# Fitting an antibody to PilZ

A tryptophan, bulky and aromatic, stands out among the strands and loops that form this site on PilZ, a pilus assembly protein from Caulobacter. The binder is an antibody Fv, its heavy and light chains each numbered sequentially. All structures and binding effects here are computed predictions, not experimental measurements.

Target: MQNPGKVLCGVFAWDCIVRDQSDTGLRIQMLSSATPPGGFQLVDLATGYAHDVRVIWQKDRELGLRIIRSHDLRGLAPAALQTAKRIWQAGQGRVSAS

Starting design: VH: EVQLQESGPSLVKPSQTLSLTCSVTGDSIESDYWSWIRKFPGNKLEYMGYINSSHNTYYHPSLKSRISITRDTSKNQHYLQLSSVTTEDTATYYCANNDGDYWGEGTLVTVSA VL: DIVLTQSPATLSVTPGDSVSLSCRASQSVSSFLHWYQQKSHESPRLLIKYADERASGIPSRFSGSGSGTDFTLSINSVETEDFGMYFCQQDFFLPYTFGGGTKLEIK

Each candidate is built from the best design so far and compared with it.

## Around the target's proline and glycine stretch

What does light F32Q do? The phenylalanine lies against target G39, F40 and D52.

Result: The candidate ranks far lower, with no reliable pose. A flexible, polar glutamine probably cannot replace a flat ring on this surface.

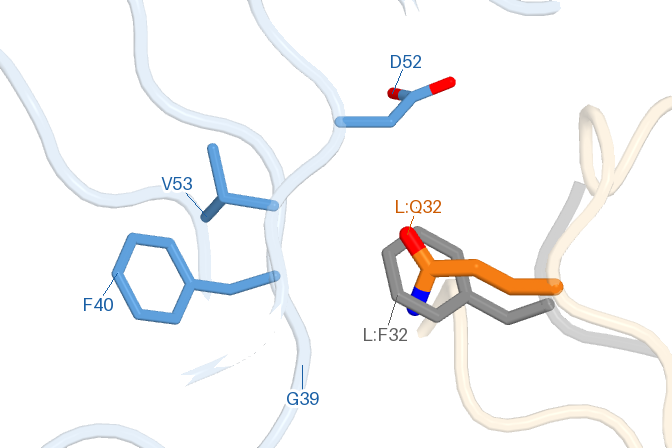
Light F32Q near target G39, F40, D52 and V53, with the old side chain gray, the new one orange and target residues blue. Here and below, any dashes link polar atoms that lie close in one sampled model; the text counts only contacts that most of the models share.

How does light D91N/L94N fare? D91 grazes target G39, while L94 rests on target P37.

Result: The pair is predicted to destabilize the complex severely, and its placement is uncertain. Losing a charge, a hydrophobic contact or both could be responsible.

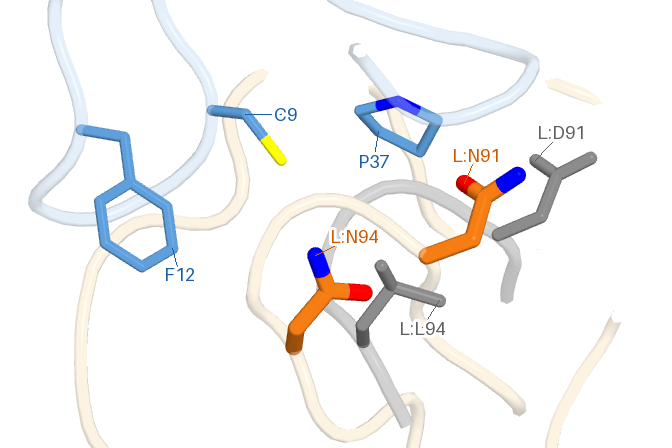
Light D91N/L94N with target C9, F12 and P37.

What about heavy Y33L/Y50M? Y33 hydrogen-bonds to target Q58 and the P36 backbone, and lies against P37, G38 and V55. Y50 only brushes target P36 and P37.

Result: This candidate is predicted to bind much more weakly, and no dependable pose emerges. Two rings and their hydroxyls go at once, so neither change can be blamed alone.

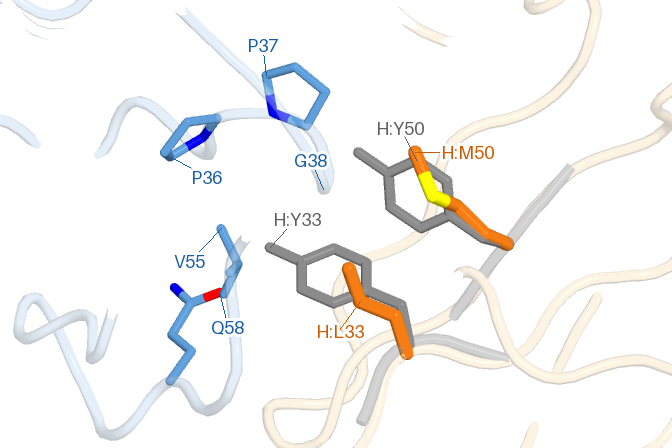
Heavy Y33L/Y50M, laid onto the earlier design's pose, with target P36, P37, G38, V55 and Q58.

And heavy Y33V alone, replacing the same tyrosine over target P36 to G38?

Result: It ranks lower. Valine makes no lasting target contact, although heavy Y50 now rests on P37. The short side chain apparently offers neither tyrosine's reach nor its hydrogen bonds.

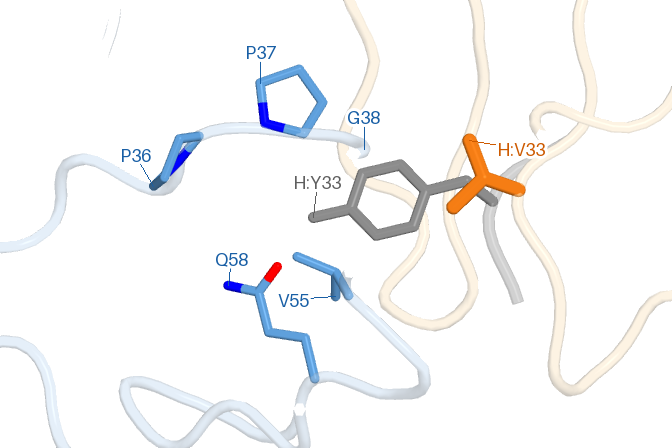
Heavy Y33V with target P36, P37, G38, V55 and Q58.

What happens with light S30D/D91L/Y96F? S30 hydrogen-bonds to target D52, D91 grazes G39, and Y96 hydrogen-bonds to the G38 backbone.

Result: The combination is predicted to be very damaging, leaving no trustworthy pose. Possible causes include an acid beside target D52, the missing charge at light 91 and the lost tyrosine hydroxyl.

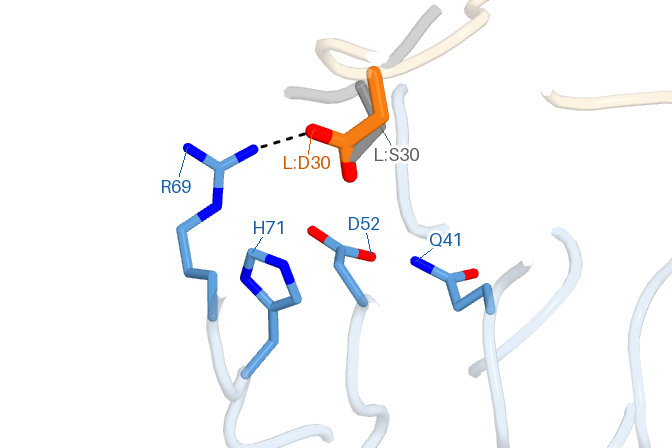
Light S30D with target Q41, D52, R69 and H71.

## Heavy loops beside target Q58

How does heavy S53G/S54N compare? Both serines skim target Q58, and S54 also skims K59 and D60.

Result: It ranks higher and becomes the best design so far. G53 has no steady contact, but N54 lies against target Q58 and hydrogen-bonds to the D60 backbone. Heavy N98 also gains packing and a backbone bond at target G38. The longer amide may bridge a gap, or glycine may ease the loop's turn.

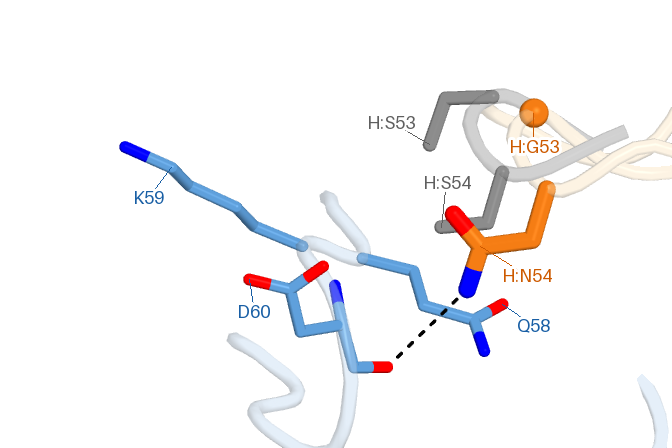
Heavy S53G/S54N with target Q58, K59 and D60.

What follows from heavy N54M/N98P with light F93V? N54 holds target Q58 and D60. N98 sits on G38 and hydrogen-bonds to R54 and the G38 and V55 backbones. F93 touches target G10.

Result: Binding is predicted to be weaker. M54 still meets Q58 but loses the D60 bond, while P98 and V93 make no lasting contact. Despite some new packing elsewhere, heavy Y33 releases target P36 and P37, and heavy N56 loses its bond to T35. Removing both amides plausibly loosens the hydrogen-bond network.

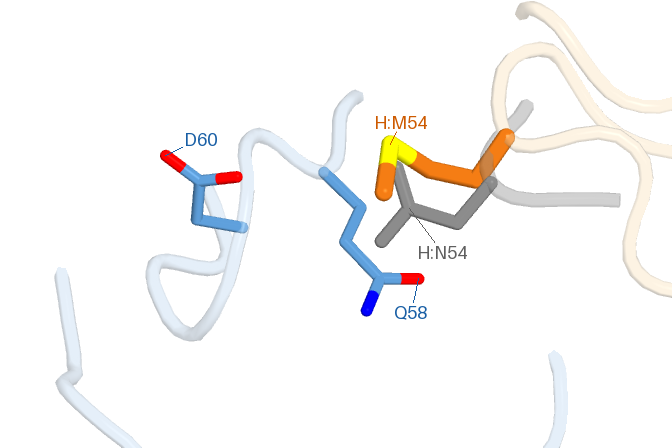
Heavy N54M with target Q58 and D60.

What does heavy S31Y do? The serine scarcely reaches target I56.

Result: The change is predicted to stabilize the complex and is carried forward. Y31 lies against target W57 and K59, its backbone bonds to that of Q58, and light F32 gains contact with V53. A broad ring likely suits the tryptophan and the lysine's hydrocarbon stem.

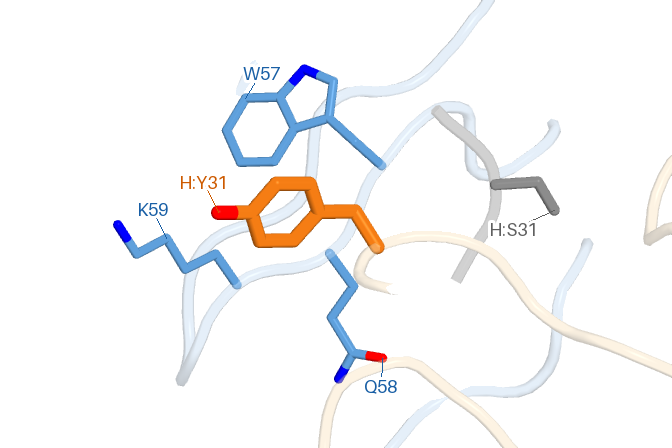
Heavy S31Y, with the old binder laid onto the new pose, beside target W57, Q58 and K59.

## The target's charged strands and their surroundings

How does light S28M/S30R perform? S28 rests on target A80, and S30 hydrogen-bonds to D52.

Result: The pair is predicted to be tolerated, with no clear gain, and is not kept. M28 stays on A80, while R30 forms a salt bridge with D52 and bonds to the A80 backbone. The cost of immobilizing and desolvating arginine may offset these bonds.

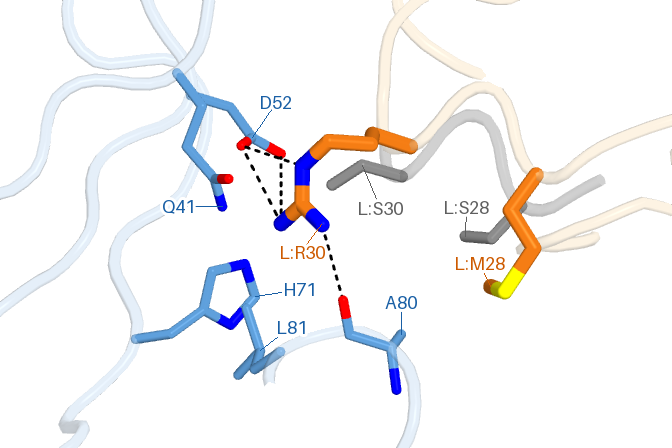
Light S28M/S30R with target Q41, D52, H71, A80 and L81.

What about heavy N56T/D99S with light F92L? N56 touches and hydrogen-bonds to target T35, D99 forms a salt bridge with R54, and F92 rests on Q41.

Result: Predicted to bind more tightly, this becomes the best design so far. T56 keeps only the packing on T35, S99 has no steady contact, and L92 settles on target F40. Light Y50 shifts its packing from R54 to R66. Leucine against phenylalanine may help, and light D91 now pairs with R54, perhaps making the other acid dispensable. No single change can take the credit.

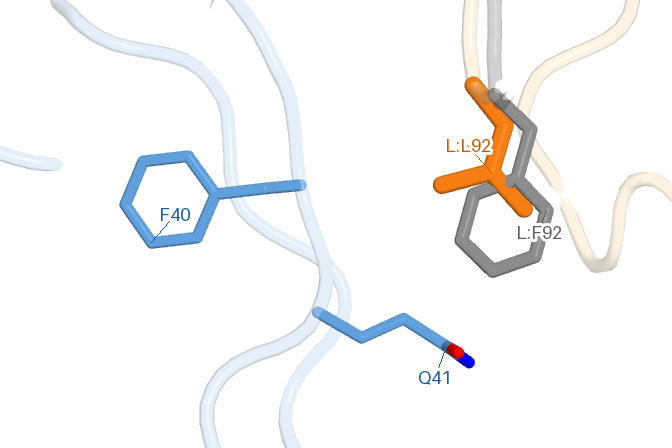
Light F92L with target F40 and Q41.

What happens with light D91N alone, given that aspartate's salt bridge to target R54?

Result: It ranks far lower. N91 merely grazes target G39. Heavy N98 and light Y50 lose their hydrogen bonds to R54, although Y50 and heavy S99 now lean on it. Since asparagine is similar in size, the charge probably matters, holding the arginine in place for its other partners.

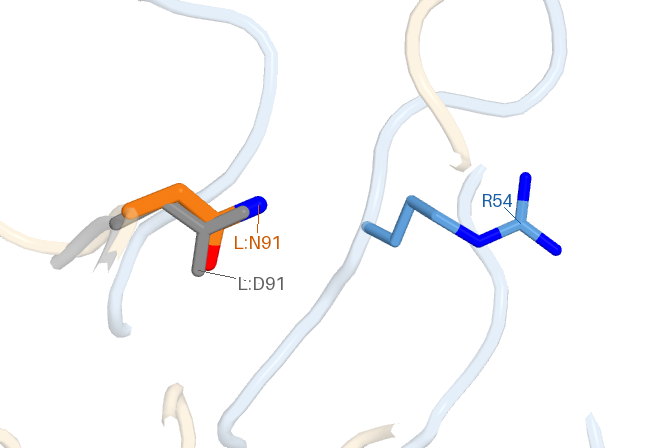
Light D91N with target R54.

How does heavy Y50F/N98L with light S31R fare? Y50 rests on target P37, N98 bonds to G38, V55 and R54, and S31 hydrogen-bonds to D52.

Result: The changes are predicted to destabilize the complex greatly, and no credible pose is found. Leucine cannot reproduce the amide's bonds, but the added arginine or lost heavy Y50 hydroxyl could also contribute.

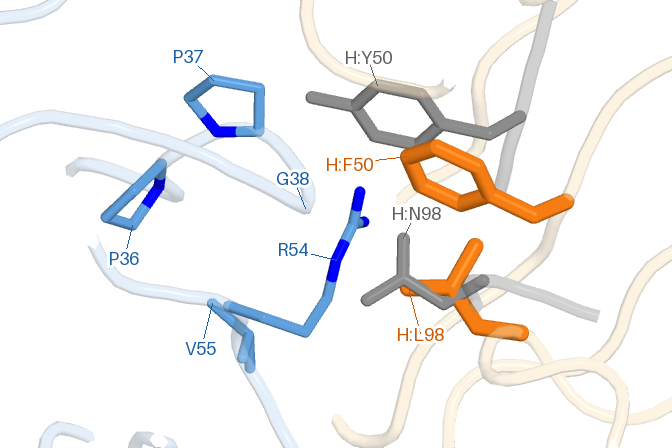
Heavy Y50F/N98L with target P36, P37, G38, R54 and V55.

## Rim and centre of the interface

What does light A51I do, at a position with no lasting target contact?

Result: The ranking is essentially unchanged, so alanine stays. I51 just brushes target R69, while light S31 gains contacts with D52 and R69. There seems to be room here but little to gain.

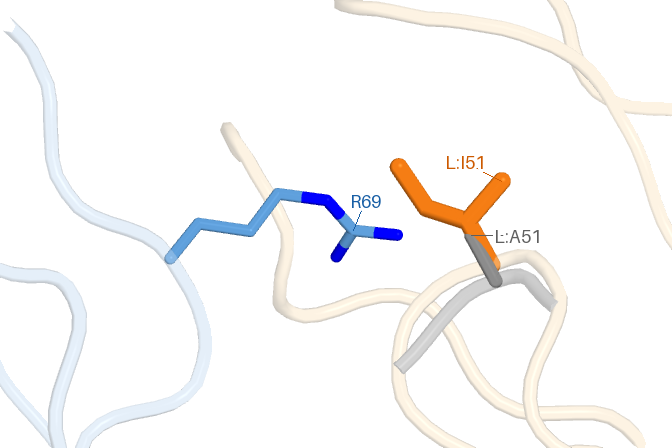
Light A51I with target R69.

And heavy G53A? In the best design so far, the glycine's backbone hydrogen-bonds to target Q58.

Result: Alanine is predicted to be tolerated without benefit, and glycine remains. The bond survives, and both A53 and heavy N52 now touch Q58. A backbone contact presumably works with either small residue.

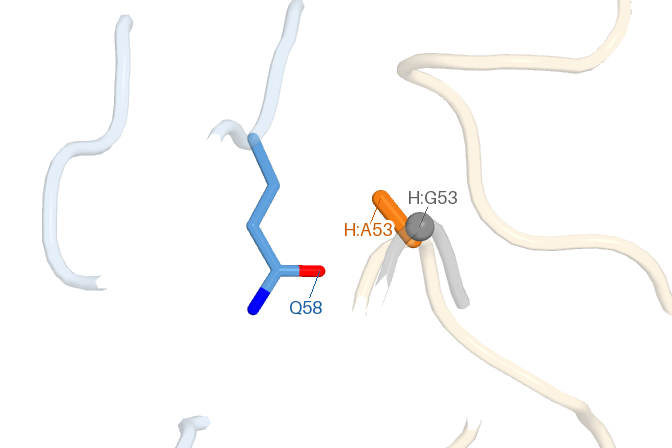
Heavy G53A with target Q58.

How does light S31K compare? The serine hydrogen-bonds to target D52.

Result: This candidate is predicted to bind far more weakly. Instead of pairing with D52, lysine lies against target R69. Light S67 gains a bond to R69, but light F32 and L92 both lose target F40. A long, positive side chain beside arginine may push the light chain askew, consistent with the earlier candidate containing light S31R.

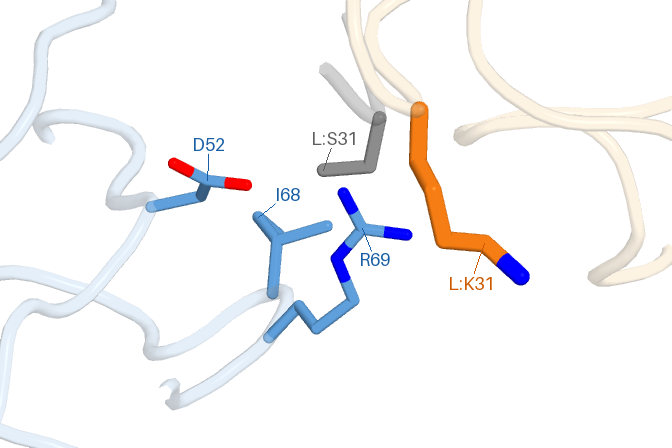
Light S31K with target D52, I68 and R69.

What about heavy H55G? The histidine has no steady contact with the target.

Result: It ranks about level and is not adopted. Glycine makes no steady contact either, though heavy Y31 now touches target Q58. This side chain appears to matter little.

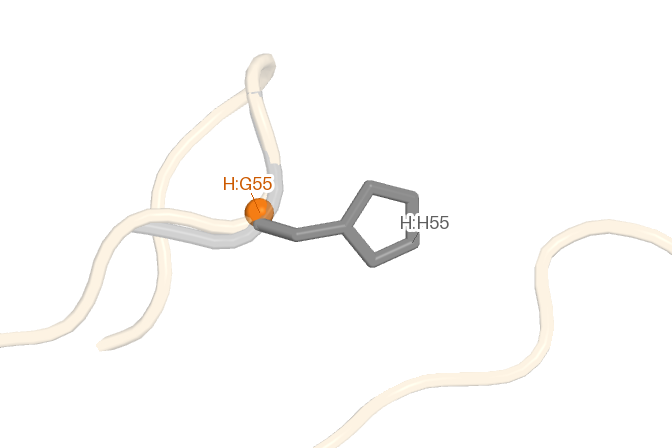
Heavy H55G, with no target residue close enough to be drawn.

What does heavy Y33R do? The tyrosine bonds to the target's P36 backbone and covers P37, G38, V55 and Q58.

Result: The change is predicted to be highly damaging, with no reliable pose. Arginine has length and hydrogen-bond donors but, like leucine and valine, lacks the aromatic ring this largely nonpolar patch seems to favor.

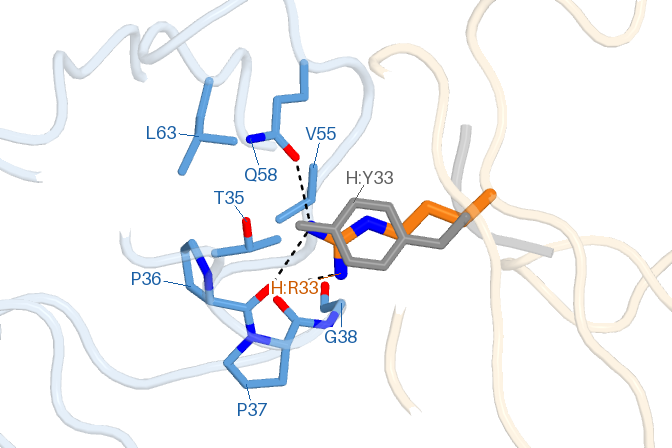
Heavy Y33R with target T35, P36, P37, G38, V55, Q58 and L63.

## The whole interface

The best design overall carries heavy S31Y/S53G/S54N/N56T/D99S and light F92L. It ranks far higher than the start, and its interface is predicted with confidence.

Final design: VH: EVQLQESGPSLVKPSQTLSLTCSVTGDSIEYDYWSWIRKFPGNKLEYMGYINGNHTTYYHPSLKSRISITRDTSKNQHYLQLSSVTTEDTATYYCANNSGDYWGEGTLVTVSA VL: DIVLTQSPATLSVTPGDSVSLSCRASQSVSSFLHWYQQKSHESPRLLIKYADERASGIPSRFSGSGSGTDFTLSINSVETEDFGMYFCQQDLFLPYTFGGGTKLEIK

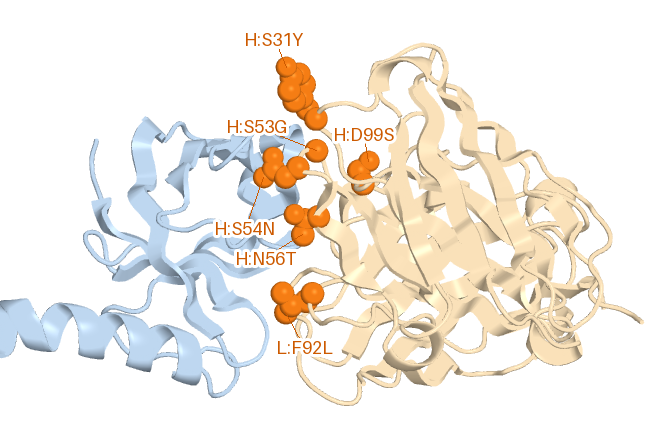
The final complex, with the target pale blue, the binder pale orange and side chains that differ from the start as orange spheres.

The predictions favor aromatic rings on three target patches: heavy Y33 over P36 to G38, light F32 over G39 and F40, and heavy Y31 against W57 and K59. They also favor an acid at light 91 facing target R54, supported by hydrogen bonds from heavy N98 and light Y50. Light D52 and E53 supply further acids for target R69 and R66, though neither was varied.

Compact polar residues appear to suit the rest: light S31 at target D52, and heavy N98 and N54 along the target's backbone. The evidence for those asparagines, as for light L92 on target F40, comes only from combined changes. Light 51 and heavy 53 and 55 allow some latitude.

The predictions argue against replacing the rings at heavy 33 or light 32 with nonaromatic side chains, neutralizing light D91, or placing a long positive side chain at light 31 beside target R69.